Interviewer: What is the target, and where does the binder sit?

Designer: It is a hydrocarbon binding protein from Bacillaceae, possibly a single domain of it. The site is a helical surface rich in aromatic residues, bordered by a strand and charged loops. Structures and outcomes here are computed rather than measured, with each substitution's effect inferred from how a structure prediction model rates the interface.

Interviewer: The target sequence is: MSGYEQWKQTSISAFSDFLFRQELLPNLFGKETPFILYWAGKDLARKYPLATMDDVIAFFEHAGWGNLSLLEEKKDSCEFQLDGSLVAMRFDYSGECTFQLEAGFLAQQFEQQKGYVTEAFEQQKRRTKTVLFTVKWDRKDKS

The starting minibinder, 86 residues long, is: GHRSVEETVRALIAYVRREQPDAHPLALAILRRELRRQAPRLLRRIDEDAERAEDQIDTIVFSLALFLGTDDEAALRRAVLEAVGQ

Folding the sequences together gives this model.
């Protein structure tokens, strides 16, 4: 992360993100876009390993993905909420959207930090314009 | 026993191609890569204790469900078990 400080501090319009996420990628990958993005998110997390969950939350902000907050932590799972203006704007768009890139990234960061095979499930809450991520791991299944 | 890693991956890809004949080539390549990572863990768990393999089956079912856009986990579990030769 240290080599990317200028990138993290430079802003672009939300329209740039919309063109990439909502137009270009779905057009290139079709209906498998959510699957491709989930695994791309895991690959990205392998390239940018983070030591703590606070670092993951900060990465979400720096990446422009939104405000990530922990809602609940259980023995074999935890829940996060994603919100923010860009997230809300994606829900205001009439087409489908996916947050599987964020889900895959989050799952892989947990797996790297905890050492157990981990997956993440997204649930889109259109009424509140938020995303719920349920991160689940099995303590019997070391990665 | 069970099939080899290569036989298992081939069987799962064949299943996916039958379910979604027009799947994007990149998605198939990614799925193949990830199945090759996950299948050895599943097969090892089956060799140790078939009951302990359930979480590894769940991991593969998740990948297939996301790929196919389906929530029919029972059918996916059956497909995984058939692919490993169980």
């Amino acid at each position: 992360m240290s080599g990317y400080e200028q990138w993290k501090q430079t802003s672009i319009s939300a329209f740039s993100d919309f063109l990439f996420r909502q137009e270009l990628l779905p057009n290139l990958f079709g209906k498998e876009t959510p699957f491709i993005l989930y695994w791309a998110g895991k690959d990205l997390a392998r390239k940018y390993p983070l030591a703590t969950m606070d670092d993951v939350i900060a990465f979400f902000e720096h990446a422009g993905w939104g405000n990530l907050s922990l809602l609940e932590e259980k023995k074999d799972s935890c829940e996060f909420q994603l919100d923010g203006s860009l997230v809300a704007m994606r829900f205001d768009y009439s087409g489908e959207c996916t947050f599987q890139l964020e889900a895959g990234f989050l799952a892989q960061q947990f797996e790297q930090q905890k050492g157990y095979v981990t997956e993440a499930f997204e649930q889109q809450k259109r009424r509140t314009k938020t995303v719920l991520f349920t991160v689940k791991w099995d303590r019997k299944d070391k990665s | 026993g069970h099939r080899s890693v290569e036989e298992t991956v081939r069987a799962l890809i064949a299943y996916v191609r039958r379910e979604q004949p027009d799947a994007h080539p990149l998605a198939l390549a990614i799925l193949r890569r990830e199945l090759r990572r996950q299948a050895p863990r599943l097969l090892r768990r089956i060799d140790e204790d078939a009951e302990r393999a359930e979480d590894q089956i769940d991991t593969i079912v998740f990948s297939l469900a996301l790929f196919l856009g389906t929530d029919d986990e029972a059918a996916l579990r059956r497909a995984v078990l058939e692919a490993v030769g169980q």

Each mutant is compared with the best design so far, the template. What does Arg41Glu do in binder helix 2?

Designer: Arg41 only grazes target Val117 and Ser143. Predicted affinity is about unchanged, so the template stays. Glu41 lies near the similarly charged target Asp141, which loses its hydrogen bond with binder Gln56, apparently at little cost.

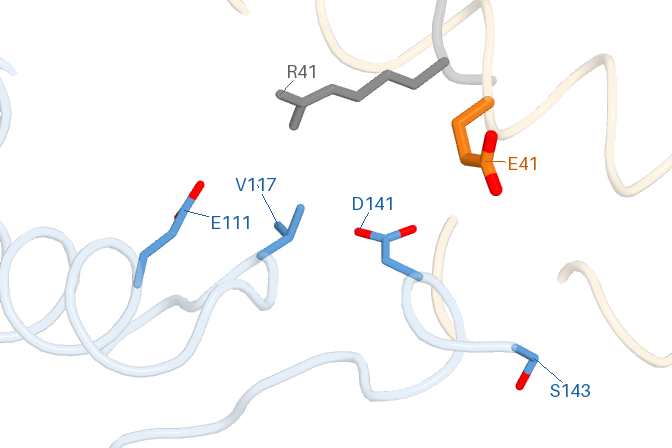
Arg41Glu near target Val117, Asp141 and Ser143, with the old side chain gray, the new one orange and target residues blue. Here and below, any dashes link polar atoms that lie close in one sampled model; some don't hold up in repeat predictions, and the text doesn't count them.

Interviewer: What about Asp55Asn with Ser63Gln, in helix 3?

Designer: Asp55 rests against target Asp138, acid beside acid, while Ser63 brushes target Phe35 and Trp39. The mutant ranks higher and becomes the template. Neutral Asn55 hydrogen bonds to Asp138, and Gln63 lightly touches target Phe35, Tyr38 and Glu119. The amide may suit Asp138 better, but neither substitution can be credited alone.

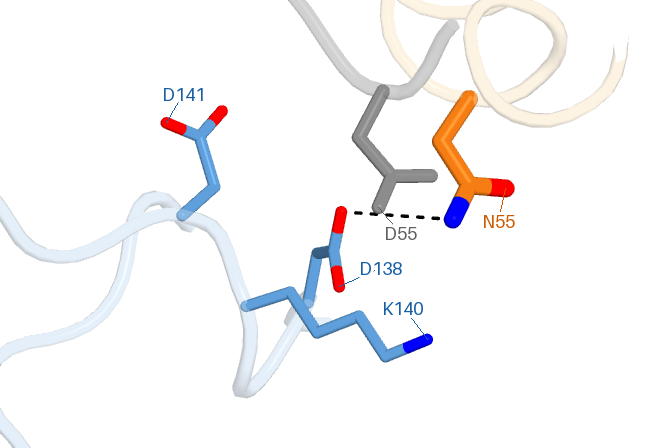
Asp55Asn with target Asp138, Lys140 and Asp141.

Interviewer: And His24Asn with Arg45His?

Designer: His24, in a binder loop, lies against target Phe29 and hydrogen bonds to the target's Leu28 backbone, while its own backbone bonds to target Glu32. Arg45, in helix 2, bonds to the backbone of target Lys140. Predicted affinity falls, and the pair is dropped. Asn24 keeps the Glu32 bond but trades the other contacts for a bond to Phe29's backbone, and His45 has no steady partner. Either loss could outweigh a new salt bridge from binder Glu51 to Lys140.

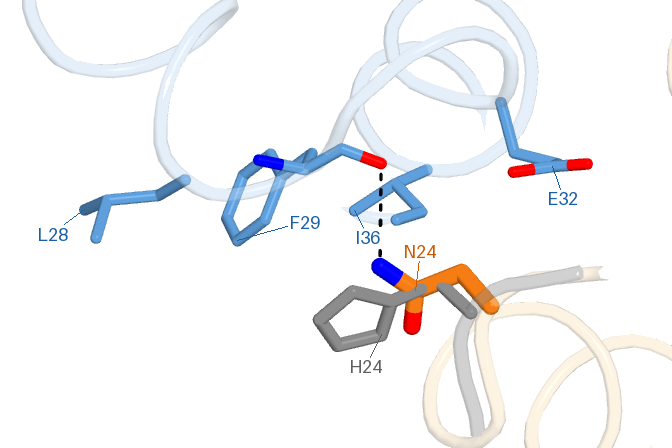
His24Asn with target Leu28, Phe29, Glu32 and Ile36.

Interviewer: How does Phe67Leu fare in helix 3?

Designer: Phe67 contacts target Glu32 and Phe35. The ranking hardly moves, and the template keeps phenylalanine. Leucine still meets Phe35, which suggests that contact does not require a ring.

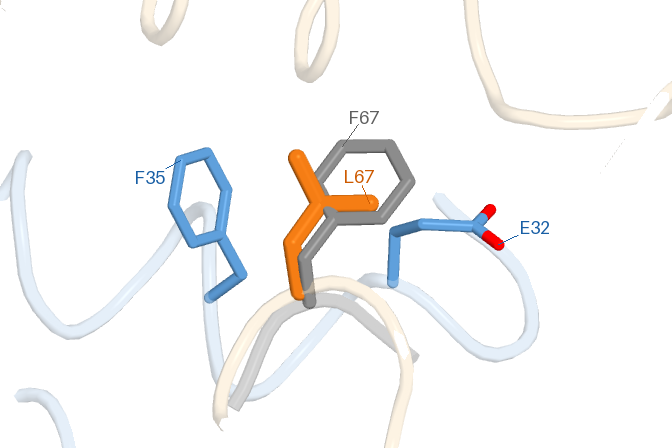
Phe67Leu beside target Glu32 and Phe35.

Interviewer: What if His24Asn comes with Asn55Glu?

Designer: His24 holds target Leu28, Phe29 and Glu32, and Asn55 bonds to target Asp138. This mutant ranks about level and is not kept. Asn24 again bonds to Phe29's backbone, while Glu55 puts a negative charge near Asp138. Binder Arg45 switches to a salt bridge with target Asp141, and binder Arg52 takes over its bond to target Lys140. These shifts may compensate, so charge alone seems a poor guide to position 55.

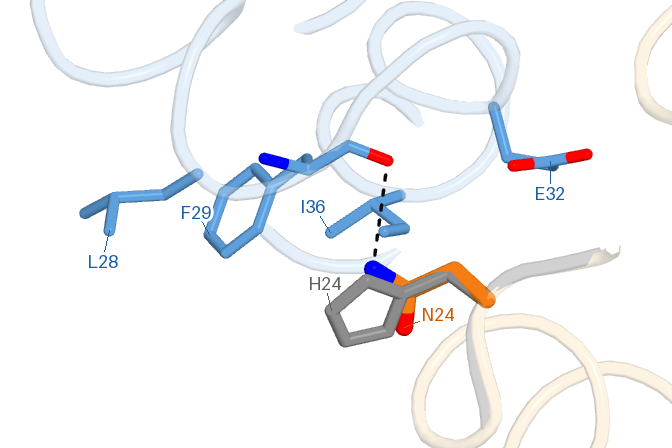
His24Asn among target Leu28, Phe29, Glu32 and Ile36.

Interviewer: What happens with Leu66Ile, in helix 3?

Designer: Leu66 nestles among target Pro34, Phe35, Tyr38 and Gln100. The substitution is expected to hurt, so leucine stays. Isoleucine retains only Phe35, probably because branching nearer the backbone fills this pocket less well.

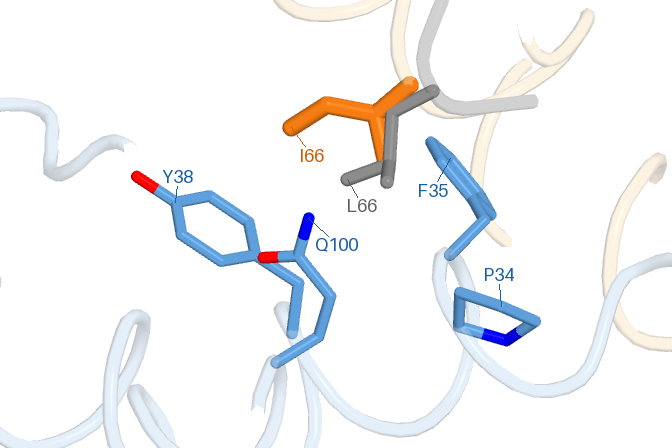
Leu66Ile with target Pro34, Phe35, Tyr38 and Gln100.

Interviewer: And Arg33Ser, in helix 2?

Designer: In this template, Arg33 just skims target Trp39. Predicted affinity rises, and Ser33 is carried forward. It makes no steady target contact, so contacts don't explain the gain. Removing a long, charged side chain with little to do may help.

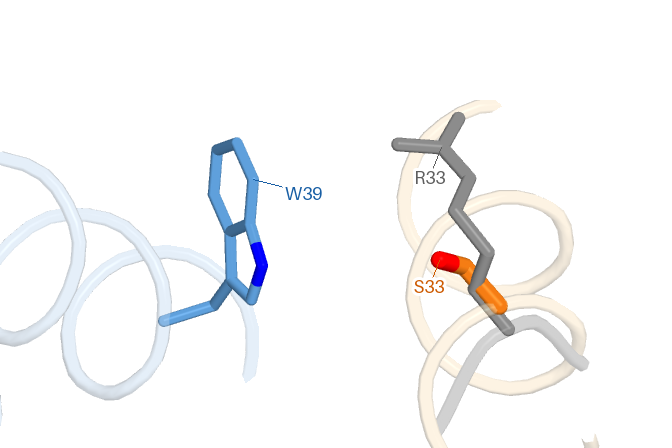
Arg33Ser near target Trp39.

Interviewer: What does Leu31Phe do on the same helix?

Designer: Leu31 leans on target Phe35. The mutant ranks lower and is set aside. The new ring touches that same residue, so the cause is unclear, though its bulk may fit less comfortably.

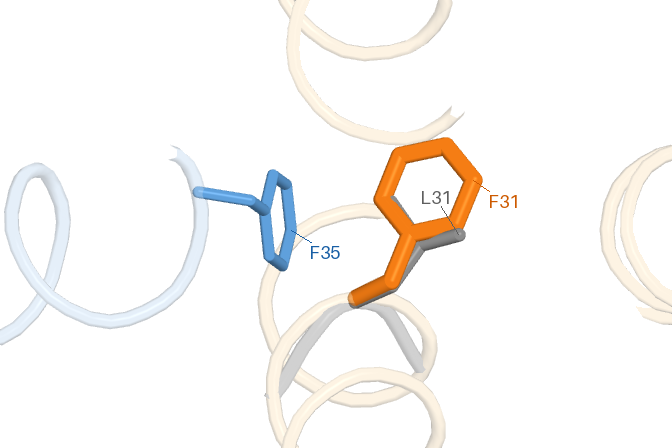
Leu31Phe beside target Phe35.

Interviewer: And next door, Ile30Leu?

Designer: Ile30 sits against target Phe35, Ile36 and Trp39. Predicted affinity falls sharply, so isoleucine remains. Leucine loses Phe35, and binder Glu34 no longer rests against Trp39. The two isomers are similarly hydrophobic, which points to shape as the cause.

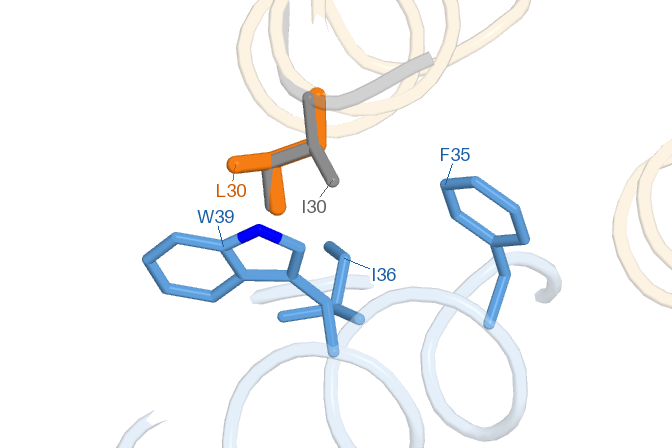
Ile30Leu with target Phe35, Ile36 and Trp39.

Interviewer: How about Glu34Trp, one helical turn along?

Designer: Glu34 touches target Trp39 and hydrogen bonds to it. Tryptophan is expected to help, and it joins the template. It lies against Trp39, while binder Gln63 now contacts and hydrogen bonds to that residue, and binder Ala27 reaches target Phe35. Binder Arg37 also no longer sits near the positive target Arg46. Better packing around the aromatic patch plausibly outweighs two lost contacts, binder Ile30 with target Ile36 and binder Gln56 with target Asp141.

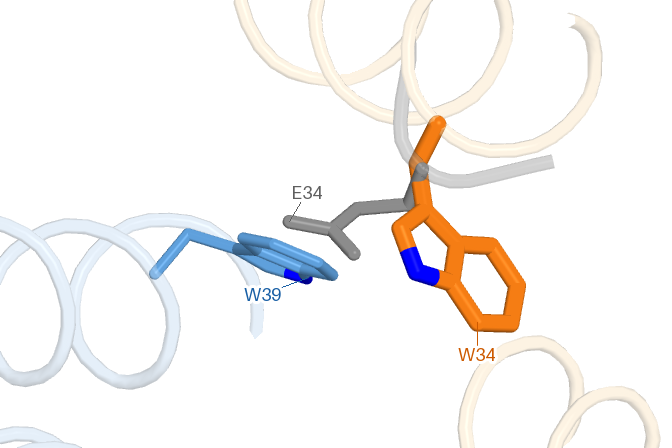
Glu34Trp beside target Trp39.

Interviewer: What comes of Ala23Gly, in the binder loop?

Designer: Ala23 makes only glancing contact with target Glu32. The mutant ranks far lower and is discarded. Glycine grazes Glu32 too, so contacts offer no explanation. Its flexibility might unsettle the loop carrying binder His24.

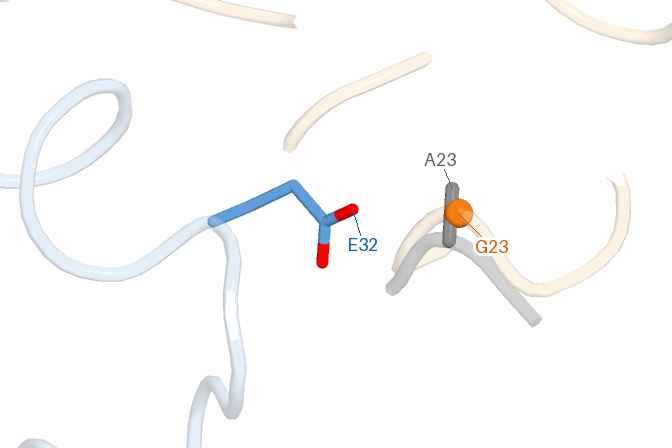
Ala23Gly near target Glu32.

Interviewer: And Leu66Arg?

Designer: Leu66 still occupies the pocket of target Pro34, Phe35, Tyr38 and Gln100. Predicted affinity falls steeply, leaving the template unchanged. Arginine keeps Phe35 and Tyr38 and hydrogen bonds to Gln100 and the target's Ala120 backbone, but loses Pro34. Binder Phe62 also parts from Tyr38, and binder Ala27 from Phe35. The new bonds probably cannot repay disturbed packing and a charge in a largely nonpolar pocket.

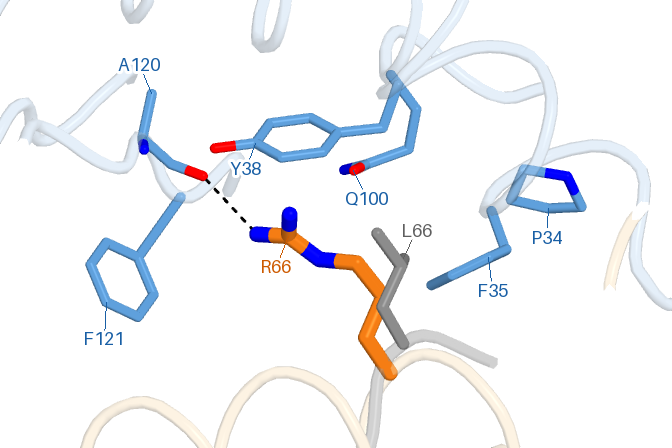
Leu66Arg with target Pro34, Phe35, Tyr38, Gln100 and Ala120.

Interviewer: What about His24Leu?

Designer: His24 links the binder loop to target Leu28, Phe29 and Glu32. This mutant ranks much lower and is dropped. The model cannot place it reliably, so its contacts are unknown. Leucine's side chain cannot hydrogen bond to the target backbone as histidine and asparagine do, which may be the reason.

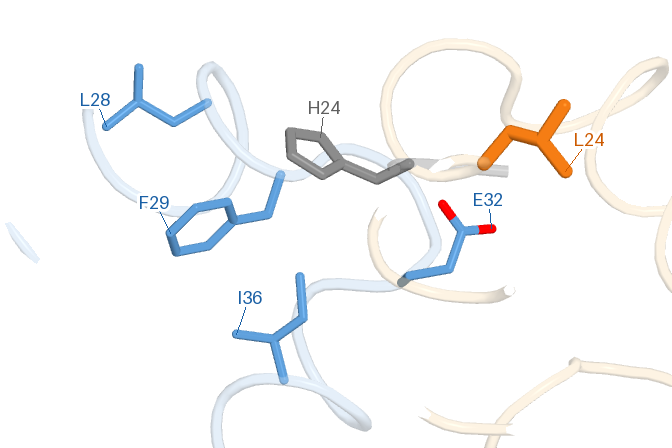
His24Leu laid onto the earlier design's pose, with target Leu28, Phe29, Glu32 and Ile36.

Interviewer: How does Ala23Asn compare with the template?

Designer: Ala23 scarcely reaches target Glu32. Asparagine is expected to hurt badly and is not kept. No dependable bound arrangement emerges, so any explanation is tentative, but alanine may support the loop's shape.

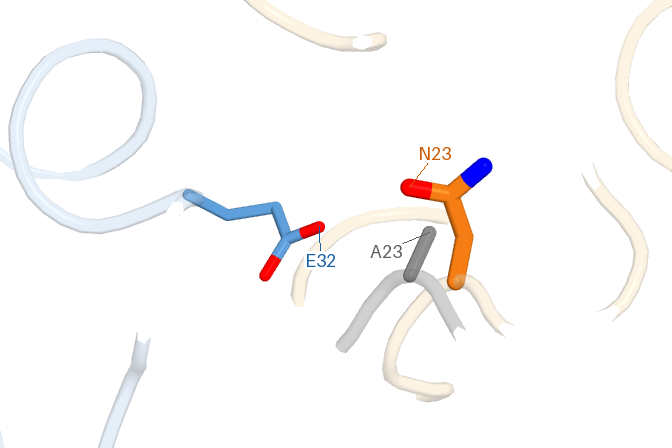
Ala23Asn near target Glu32.

Interviewer: And Leu26Pro together with Glu51Met?

Designer: Leu26, in helix 2, covers target Phe29 and Ile36, while Glu51, in helix 3, forms a salt bridge with target Lys140. There is a large fall in predicted affinity, and both are rejected. Neither new residue holds a steady contact, and binder His24 loses its hydrogen bonds. Proline may distort the helix, but its effect cannot be separated from the lost salt bridge.

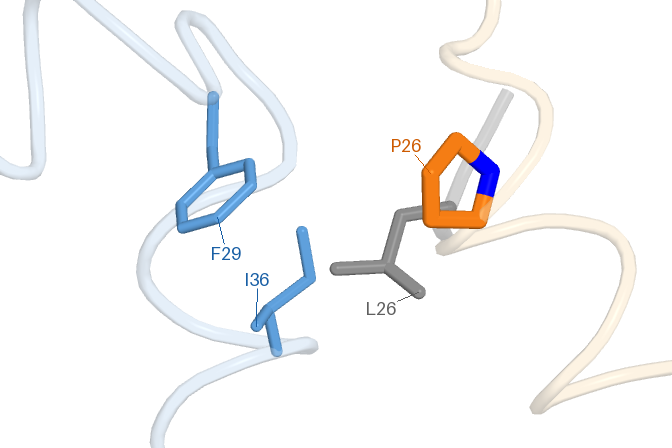
Leu26Pro with target Phe29 and Ile36.

Interviewer: What does Ala23His do?

Designer: Again, alanine only brushes target Glu32. The mutant ranks lower, so Ala23 stays. Histidine gains a hydrogen bond to Glu32, but binder His24 loses its own, and binder Leu26 leaves target Phe29 and Ile36. The new bond seems to come at its neighbors' expense.

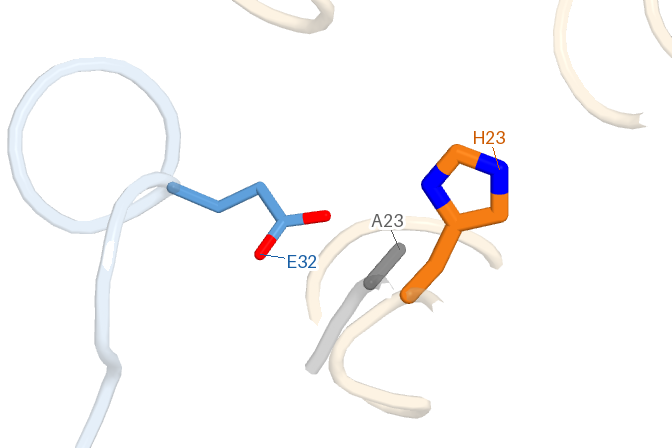
Ala23His near target Glu32.

Interviewer: And Asn55Gly?

Designer: Asn55 touches and hydrogen bonds to target Asp138. Predicted affinity rises, making this the template. Glycine hardly meets Asp138, and binder Arg45 loses a salt bridge with target Asp141, but binder Phe62 gains contact with target Ala120. Removing the side chain may let helix 3 settle better against the strand.

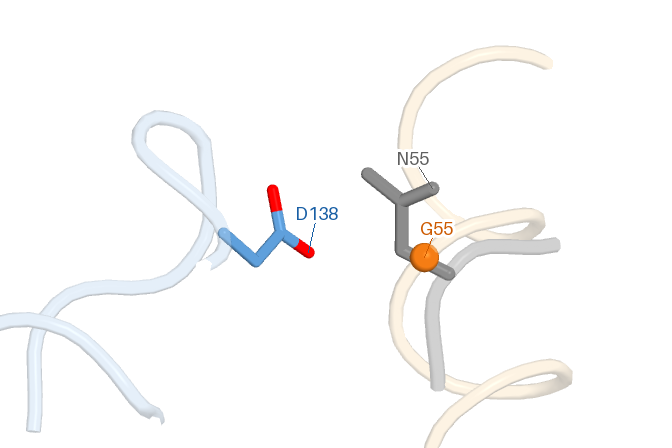
Asn55Gly beside target Asp138.

Interviewer: Which design is best overall?

Designer: That one, which ranks far higher than the start and has a confidently predicted interface. It carries Arg33Ser, Glu34Trp, Asp55Gly and Ser63Gln: GHRSVEETVRALIAYVRREQPDAHPLALAILRSWLRRQAPRLLRRIDEDAERAEGQIDTIVFQLALFLGTDDEAALRRAVLEAVGQ

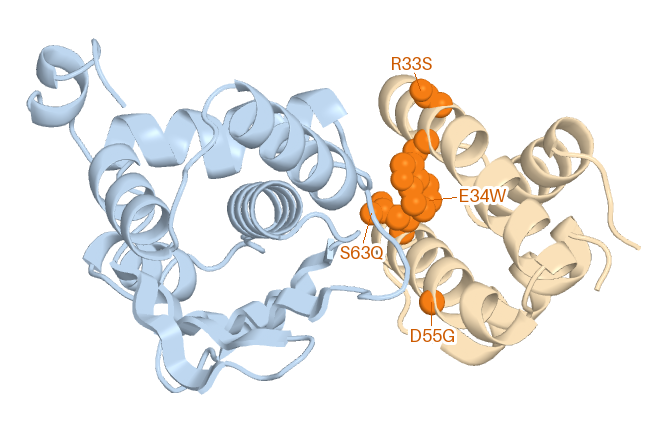
The final complex, with the target pale blue, the binder pale orange and side chains that differ from the start as orange spheres.

Interviewer: What does this target want from a binder?

Designer: The predictions favor closely fitted nonpolar side chains around target Phe35, Tyr38 and Trp39. Binder helix 2 supplies Ala27, Ile30, Leu31 and Trp34, with Leu26 covering target Phe29 and Ile36. Helix 3 supplies Phe62, Leu66 and either phenylalanine or leucine at 67. Among polar contacts, binder His24 bonds to the target backbone, Gln63 to target Trp39 and Glu119, and Arg41 forms a salt bridge with target Asp141, though position 41 tolerates charge reversal in the starting design.

They also favor small binder residues at the edges: alanine at 23, serine at 33 and glycine at 55. They disfavor altered branching at 30 or 66, a ring at 31, arginine at 66 and leucine at 24, as well as new hydrogen bonds gained at the cost of neighboring packing.